# Designing a minibinder for a BetR N-terminal domain protein

The binder covers a largely hydrophobic surface formed by two target helices and an adjoining loop, with acidic residues at one edge. The target is a transcription regulator BetR N-terminal domain-containing protein from Nocardioidaceae.

Target sequence: MLVGMNTFHAAAEAVAGEVRAEMARQRKTQAELATILGTTTATAGRRLDGSVPFDVVELCMVAGWLGTSPDRFTATLPTVAAS

The starting design has 81 residues and meets the target through its third and fourth helices: SRERRRLIEELIEVLEEELKKVSGEAAKVIREFIKQLRKYKGKSKKAVIRMMGKHAKKVQNAGLTDLALEVAGYVVEIAPA

Structure prediction before any mutation:
């Protein structure tokens, strides 16, 4: 199975959508996300709108902050290095 | 708290071991992270988490993704409270 560049953009938007949904459920703010990621609210905003993808380290920190598994946010992503 | 300080000290030991294995930019990143961890031992939980998240990203950008994931584990241990 091959992963292309368009897959990465769709994945970034899908992950951002899942993170936004969970934050909305828990009433978490963009400013709080910026703190967890160690960045500015503007940079956190670019993650949340999907224009810059969350990386795996960022997702682990977000998952821990939200009390869930990183797998929750990546469930729809294609597997890159199966087997 | 005393548990947060212990976790920070444990992470410093992990970073010092990794520092023995790397050179160049990766080593510079690790040295700076250790310095910040020592500086932040007495700071608030929010300040420590913000600093650790920033440096986890820097470690990852230096090509040390396994180490960065380990740092994220420490963030998770500290963050829920």
């Amino acid at each position: 199975m091959l992963v292309g560049m368009n897959t990465f953009h769709a994945a970034a938007e899908a992950v951002a959508g899942e993170v936004r949904a969970e934050m909305a459920r828990q009433r978490k703010t963009q400013a709080e996300l910026a703190t967890i990621l160690g960045t500015t609210t503007a940079t956190a905003g670019r993650r949340l709108d999907g224009s810059v993808p969350f990386d795996v380290v960022e997702l682990c920190m977000v998952a821990g902050w939200l009390g869930t598994s990183p797998d929750r946010f990546t469930a729809t992503l294609p597997t890159v290095a199966a087997s | 708290s005393r548990e947060r300080r212990r976790l920070i000290e444990e992470l410093i030991e992990v970073l010092e071991e990794e520092l023995k294995k790397v050179s160049g930019e990766a080593a510079k990143v690790i040295r700076e992270f250790i310095k910040q961890l020592r500086k932040y031992k007495g700071k608030s939980k929010k300040a420590v988490i913000r600093m650790m998240g920033k440096h986890a990203k820097k470690v990852q950008n230096a090509g040390l993704t396994d180490l960065a994931l380990e740092v994220a584990g420490y963030v998770v241990e500290i963050a829920p409270a």

All structures and effects on binding here come from computer predictions, not measurements. Each mutant is compared with the parent sequence, meaning the best design so far, and every edit is in the binder.

## The hydrophobic patch and its borders

Is predicted binding gained or reduced with A68Y? Reduced. Ala68, on binder helix 4, only grazes the target's Val57, and with tyrosine there the binder has no reliable placement. The ring may need more room than this spot offers.

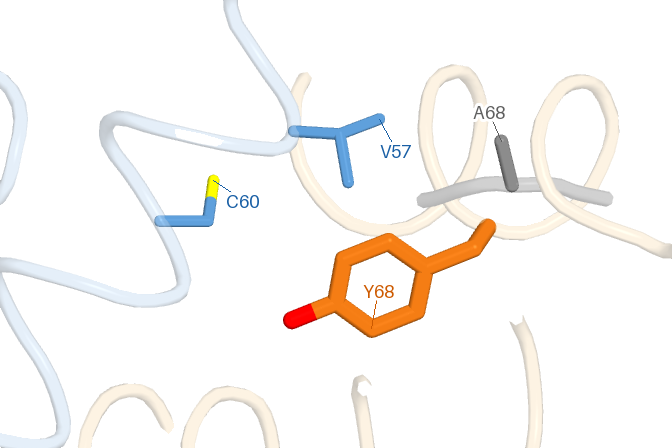
A68Y near target Val57 and Cys60, with the old side chain gray, the new one orange and target residues blue. In every panel, a dashed line is a polar contact in that particular model; the discussion ignores those that don't recur across predictions.

Is G53L+L69R predicted to improve on the parent sequence? No, it is a step backward. Gly53 on binder helix 3 lies lightly against target Ile36, Leu37, Gly38 and Met61, while binder Leu69 rests on target Val56 and Val57. The mutant's docking is uncertain. Leucine could crowd the first site, or arginine could bring charge into the greasy second one.

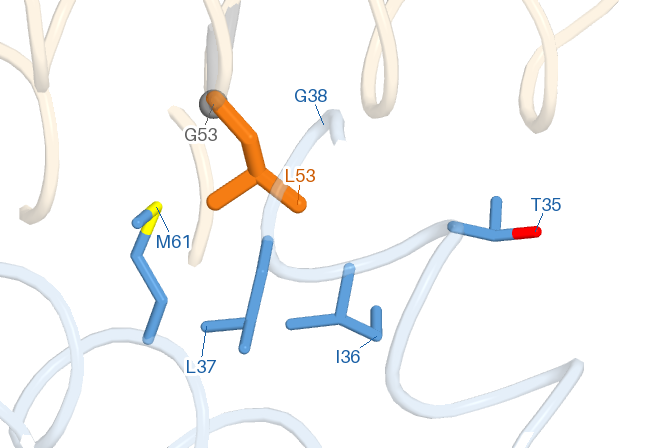
G53L, laid onto the parent's pose, with target Thr35, Ile36, Leu37, Gly38 and Met61.

Any predicted binding penalty from A56E+V76A? Yes, a penalty. Ala56 on binder helix 3 brushes target Val57, and Val76 on helix 4 sits against target Gly64. With a charge added at one and bulk removed at the other, no dependable complex emerges, and this pair cannot show which edit matters.

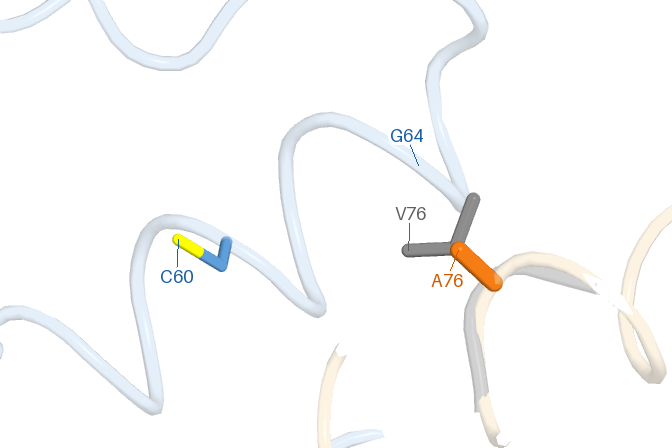
V76A, overlaid on the parent's pose, with target Cys60 and Gly64.

What does R50Y+V75G do to modelled binding? It impairs it. Binder Arg50 skims target Thr35 and Gly38, and binder Val75 leans on target Met61. The mutant finds no clear position. Glycine removes a hydrophobic contact and may loosen helix 4, though the stiff tyrosine could also be responsible.

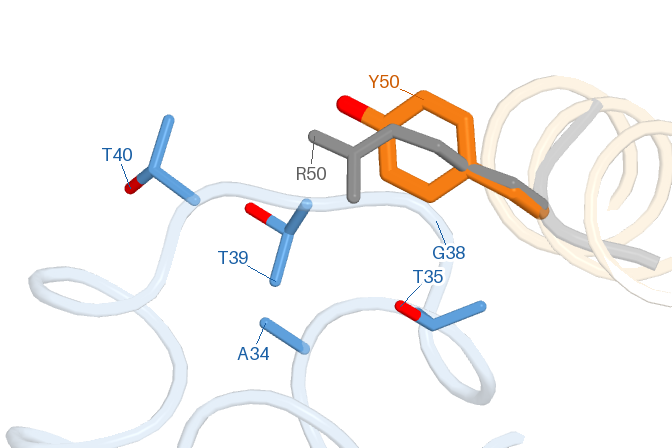
R50Y, set on the parent's pose, with target Ala34, Thr35, Gly38, Thr39 and Thr40.

## Beside the target's loop

Is binding expected to rise or fall with E16K+K54R? Neither; it is about the same. Position 16, on binder helix 1, makes no lasting target contact with either charge. On helix 3, Lys54 just reaches target Leu37 and Gly38, and its replacement arginine settles against Gly38 without evident benefit.

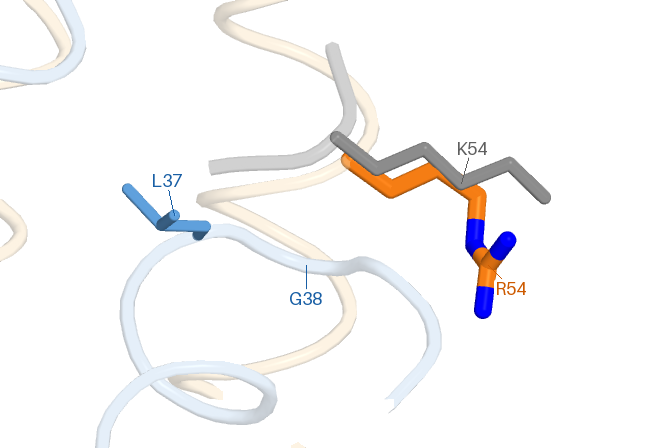
K54R beside target Leu37 and Gly38.

Is K54R alone a predicted improvement? No, it is roughly equal. Here arginine only brushes target Leu37 and Gly38, as lysine does, so the two long, positive side chains seem interchangeable. The starting design remains the parent sequence.

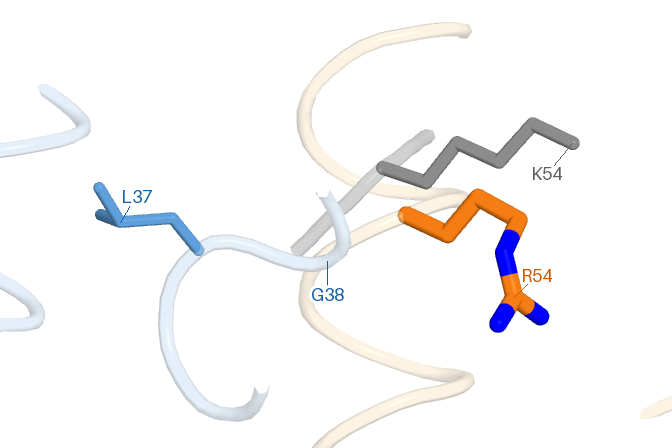
The single edit K54R with target Leu37 and Gly38.

## Around the target's Val57

Does A56E by itself carry a predicted binding penalty? Yes, it does. Alanine's light contact with target Val57 gives way to an unresolved binding position, so this edit is harmful even without V76A. A carboxylate probably fits poorly beside a hydrophobic patch whose rim already holds the target's acidic Asp55 and Glu58.

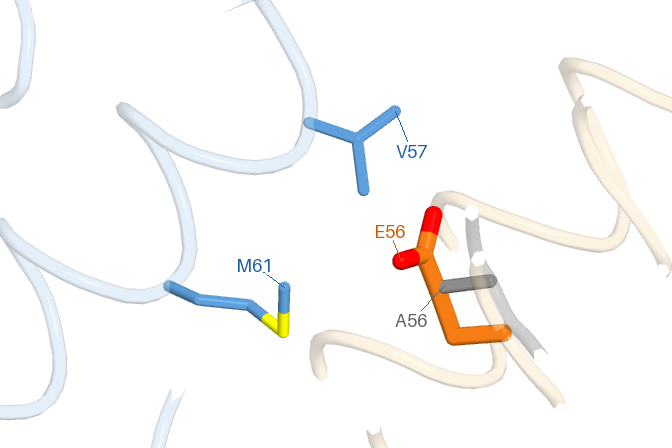
A56E near target Val57 and Met61.

How does L69F affect computed binding? It leaves it about unchanged. Phenylalanine keeps leucine's contacts with target Val56 and Val57 and also reaches Cys60. Binder Ile49 replaces Lys46 against target Thr35, and binder Val76 picks up target Met61. The site appears to accept a larger hydrophobic group without rewarding it.

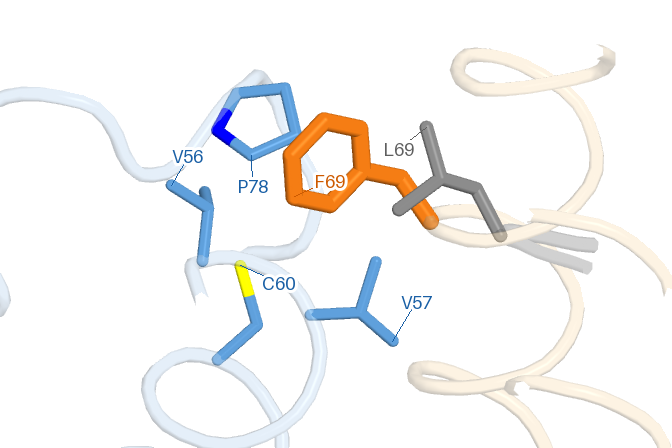
L69F with target Val56, Val57, Cys60 and Pro78.

Is predicted binding gained or reduced with I49L+Q60N? Neither. On binder helix 3, position 49 moves from target Ile36 to Thr35, and the shorter amide at position 60 still meets target Val57. Binder Leu69 gains target Cys60, while binder Lys57 loses its salt bridge to target Asp55. These small shifts may offset one another.

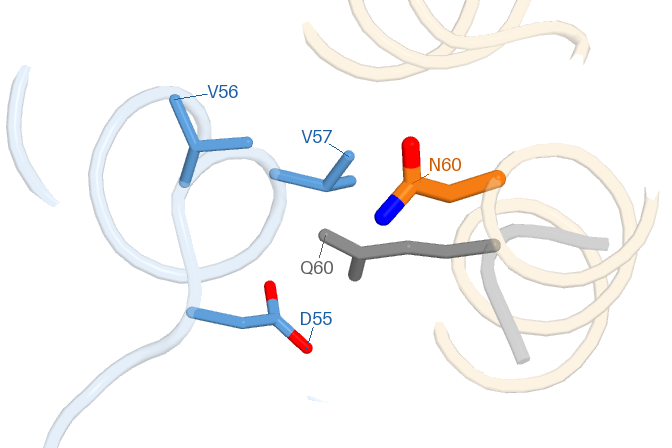
Q60N near target Asp55, Val56 and Val57.

Is K46F+A68M expected to outdo the parent sequence? No, it falls behind. Binder Lys46 lies against target Thr35, and binder Ala68 is at the fringe of target Val57. The mutant cannot be placed with confidence. Methionine, like tyrosine earlier, may be too large for position 68, but K46F could contribute.

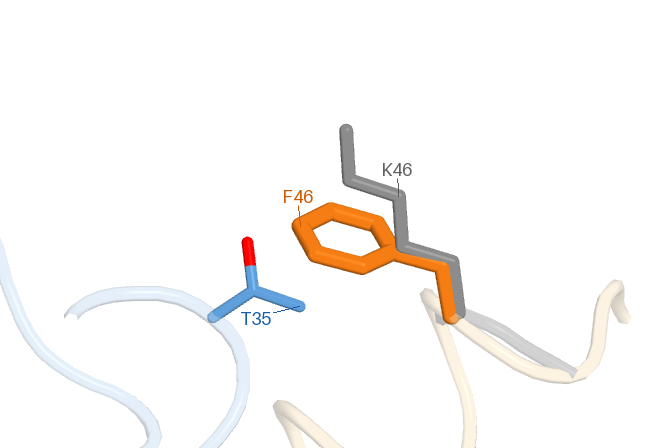
K46F, superimposed on the parent's pose, beside target Thr35.

Any predicted cost to binding from A72R? Yes, there is a cost. Ala72 on binder helix 4 lightly touches target Val57, Cys60 and Met61, and arginine leaves the docking in doubt. Despite the acidic residues nearby, a long, charged side chain probably cannot fit against this nonpolar surface.

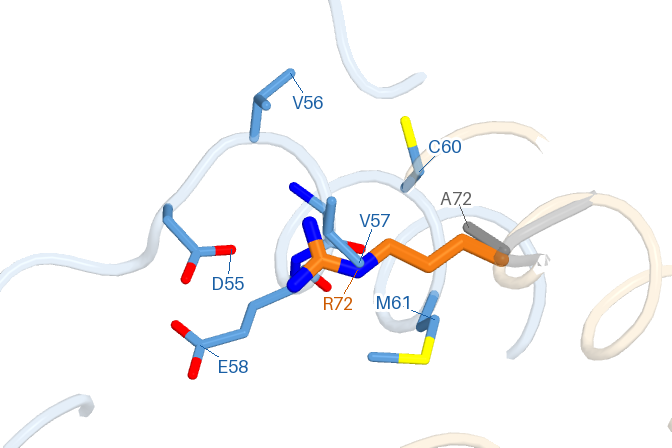
A72R, laid onto the parent's pose, with target Asp55, Val56, Val57, Glu58, Cys60 and Met61.

## From the target's Leu37 to Trp65

What does G53A do to predicted binding? It greatly enhances it, and this mutant becomes the parent sequence. Where glycine makes only glancing contacts, alanine's methyl group nestles against target Leu37 and Met61. Binder Ile49 takes over target Thr35 from Lys46, binder Lys57 meets target Val57, and binder Leu69 reaches target Cys60. The methyl likely fills a small gap, and alanine may also steady helix 3.

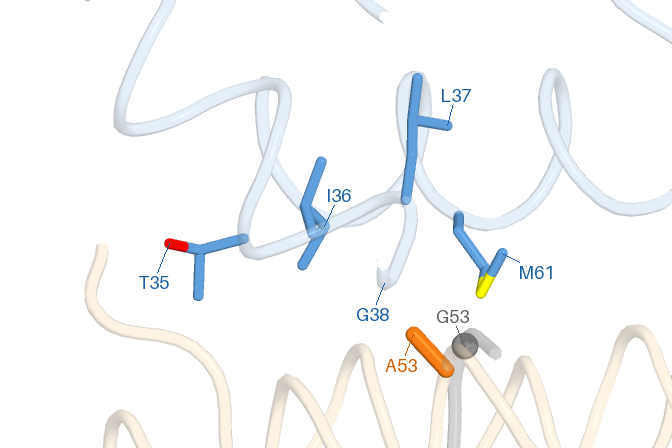
G53A with target Thr35, Ile36, Leu37, Gly38 and Met61.

Is modelled binding gained or reduced with Q60N+P80N? Gained, by a large margin, and both edits join the parent sequence. Binder position 60 stays on target Val57. At the end of helix 4, Pro80 only grazes target Trp65, whereas Asn80 hydrogen-bonds to the backbone of target Gly64.

Binder Lys57 also shifts, hydrogen-bonding to the target's Leu37 backbone and lying against Glu58. It gives up target Val57 and the Asp55 salt bridge, but escapes the like charge of target Arg47. Either the new bonds or the relieved repulsion could help, and neither edit is tested alone.

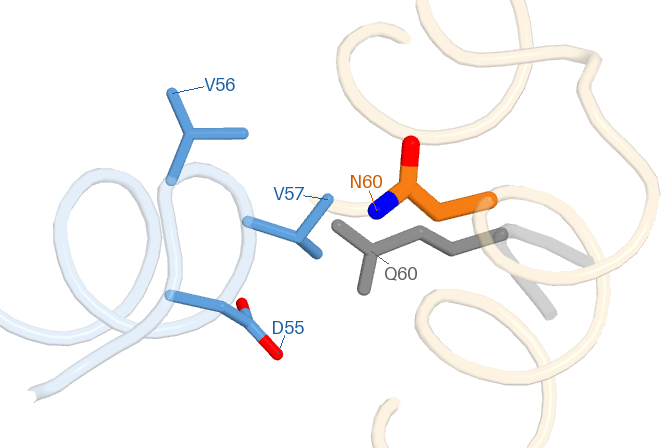
Q60N beside target Asp55, Val56 and Val57.

Is A53L+V76W predicted to be an improvement? No, it is a large step backward. Binder Ala53 fits against target Leu37 and Met61, and binder Val76 against target Met61 and Gly64. Enlarging both leaves no trustworthy arrangement, plausibly because the extra bulk holds the helices off the target.

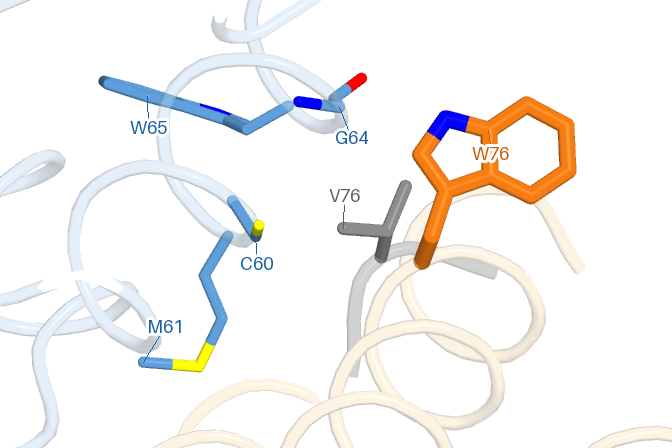
V76W, overlaid on the parent's pose, with target Cys60, Met61, Gly64 and Trp65.

Any predicted binding penalty from R50L+N80D? Yes, a heavy one. In the parent sequence, binder Arg50 and Asn80 hydrogen-bond to the target backbone at Thr39 and Gly64, respectively. The mutant has no well-defined docking. Neither leucine nor charged aspartate has a side-chain hydrogen-bond donor, so either edit could remove an anchor.

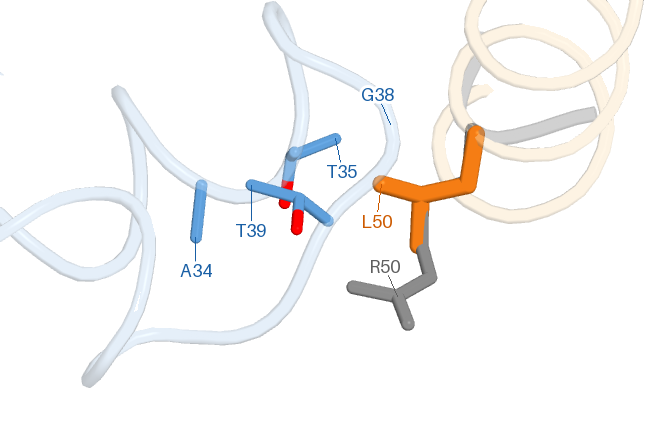
R50L, set on the parent's pose, with target Ala34, Thr35, Gly38 and Thr39.

How does N80I change computed binding? It weakens it. Isoleucine loses the hydrogen bond to target Gly64 and merely skims Gly64 and Trp65, while binder Val75 loses contact with target Ile36. This single edit suggests that the amide at position 80 serves better than a hydrophobic group.

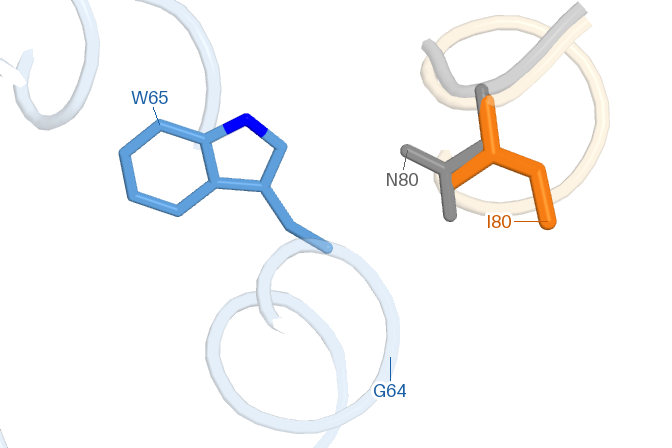
N80I near target Gly64 and Trp65.

Is binding expected to be gained or reduced with M52I+V76G? Gained, and both edits are kept. Position 52 on binder helix 3 has no persistent target contact before or after. Val76 presses on target Met61 and Gly64, whereas glycine only brushes these and Trp65. Binder Lys54, Leu69 and Ala72 gain contacts with target Gly38, Val56 and Cys60, respectively. Losing the valine may let the helices sit closer, although isoleucine could also help from within the binder.

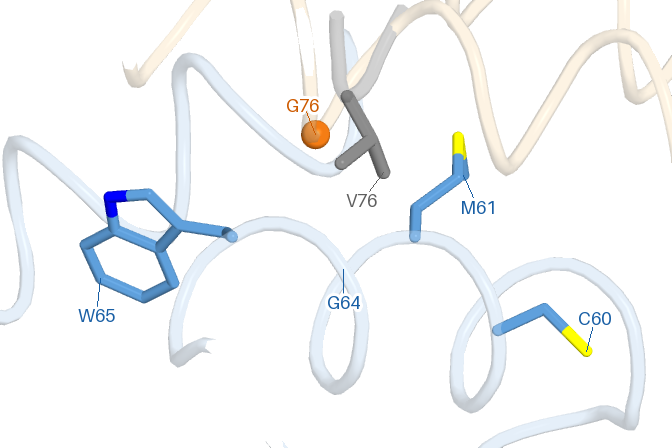
V76G with target Cys60, Met61, Gly64 and Trp65.

## The whole interface

The best design carries M52I+G53A+Q60N+V76G+P80N. It is predicted to bind far better than the starting design, with a confidently modelled interface.

Final sequence: SRERRRLIEELIEVLEEELKKVSGEAAKVIREFIKQLRKYKGKSKKAVIRMIAKHAKKVNNAGLTDLALEVAGYVGEIANA

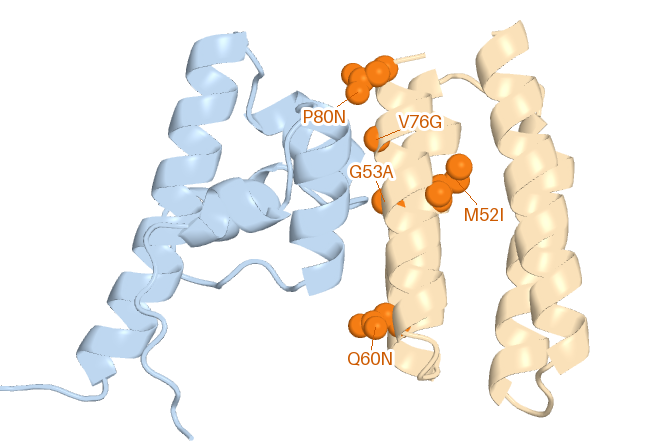
The final complex, with the target pale blue, the binder pale orange and side chains that differ from the start as orange spheres.

What does this target want from a binder? The predictions favor a close hydrophobic fit with small side chains at its center. Binder Ala53, on target Leu37 and Met61, is the clearest case, with Ala72 beside it on target Cys60 and Met61. Around them, binder Ile49 and Val75 cover target Thr35, Ile36 and Met61, and leucine or phenylalanine at position 69 covers target Val56, Val57 and Cys60. Glycine suits position 76, at least alongside Ile52.

At the edges, the predictions favor hydrogen-bond donors facing the target backbone: binder Arg50 to Thr39, Lys57 to Leu37, and Asn80 to Gly64 and Trp65. Binder Lys57 also forms a salt bridge with target Glu58, while binder Lys46, Lys54 and Asn60 rest on target Thr35, Gly38 and Val57, respectively.

The predictions disfavor glutamate at binder position 56, tyrosine at 68, arginine at 72 and isoleucine at 80. Leucine at 53, tryptophan at 76 and the loss of Arg50 also look risky, though each appears only alongside another edit.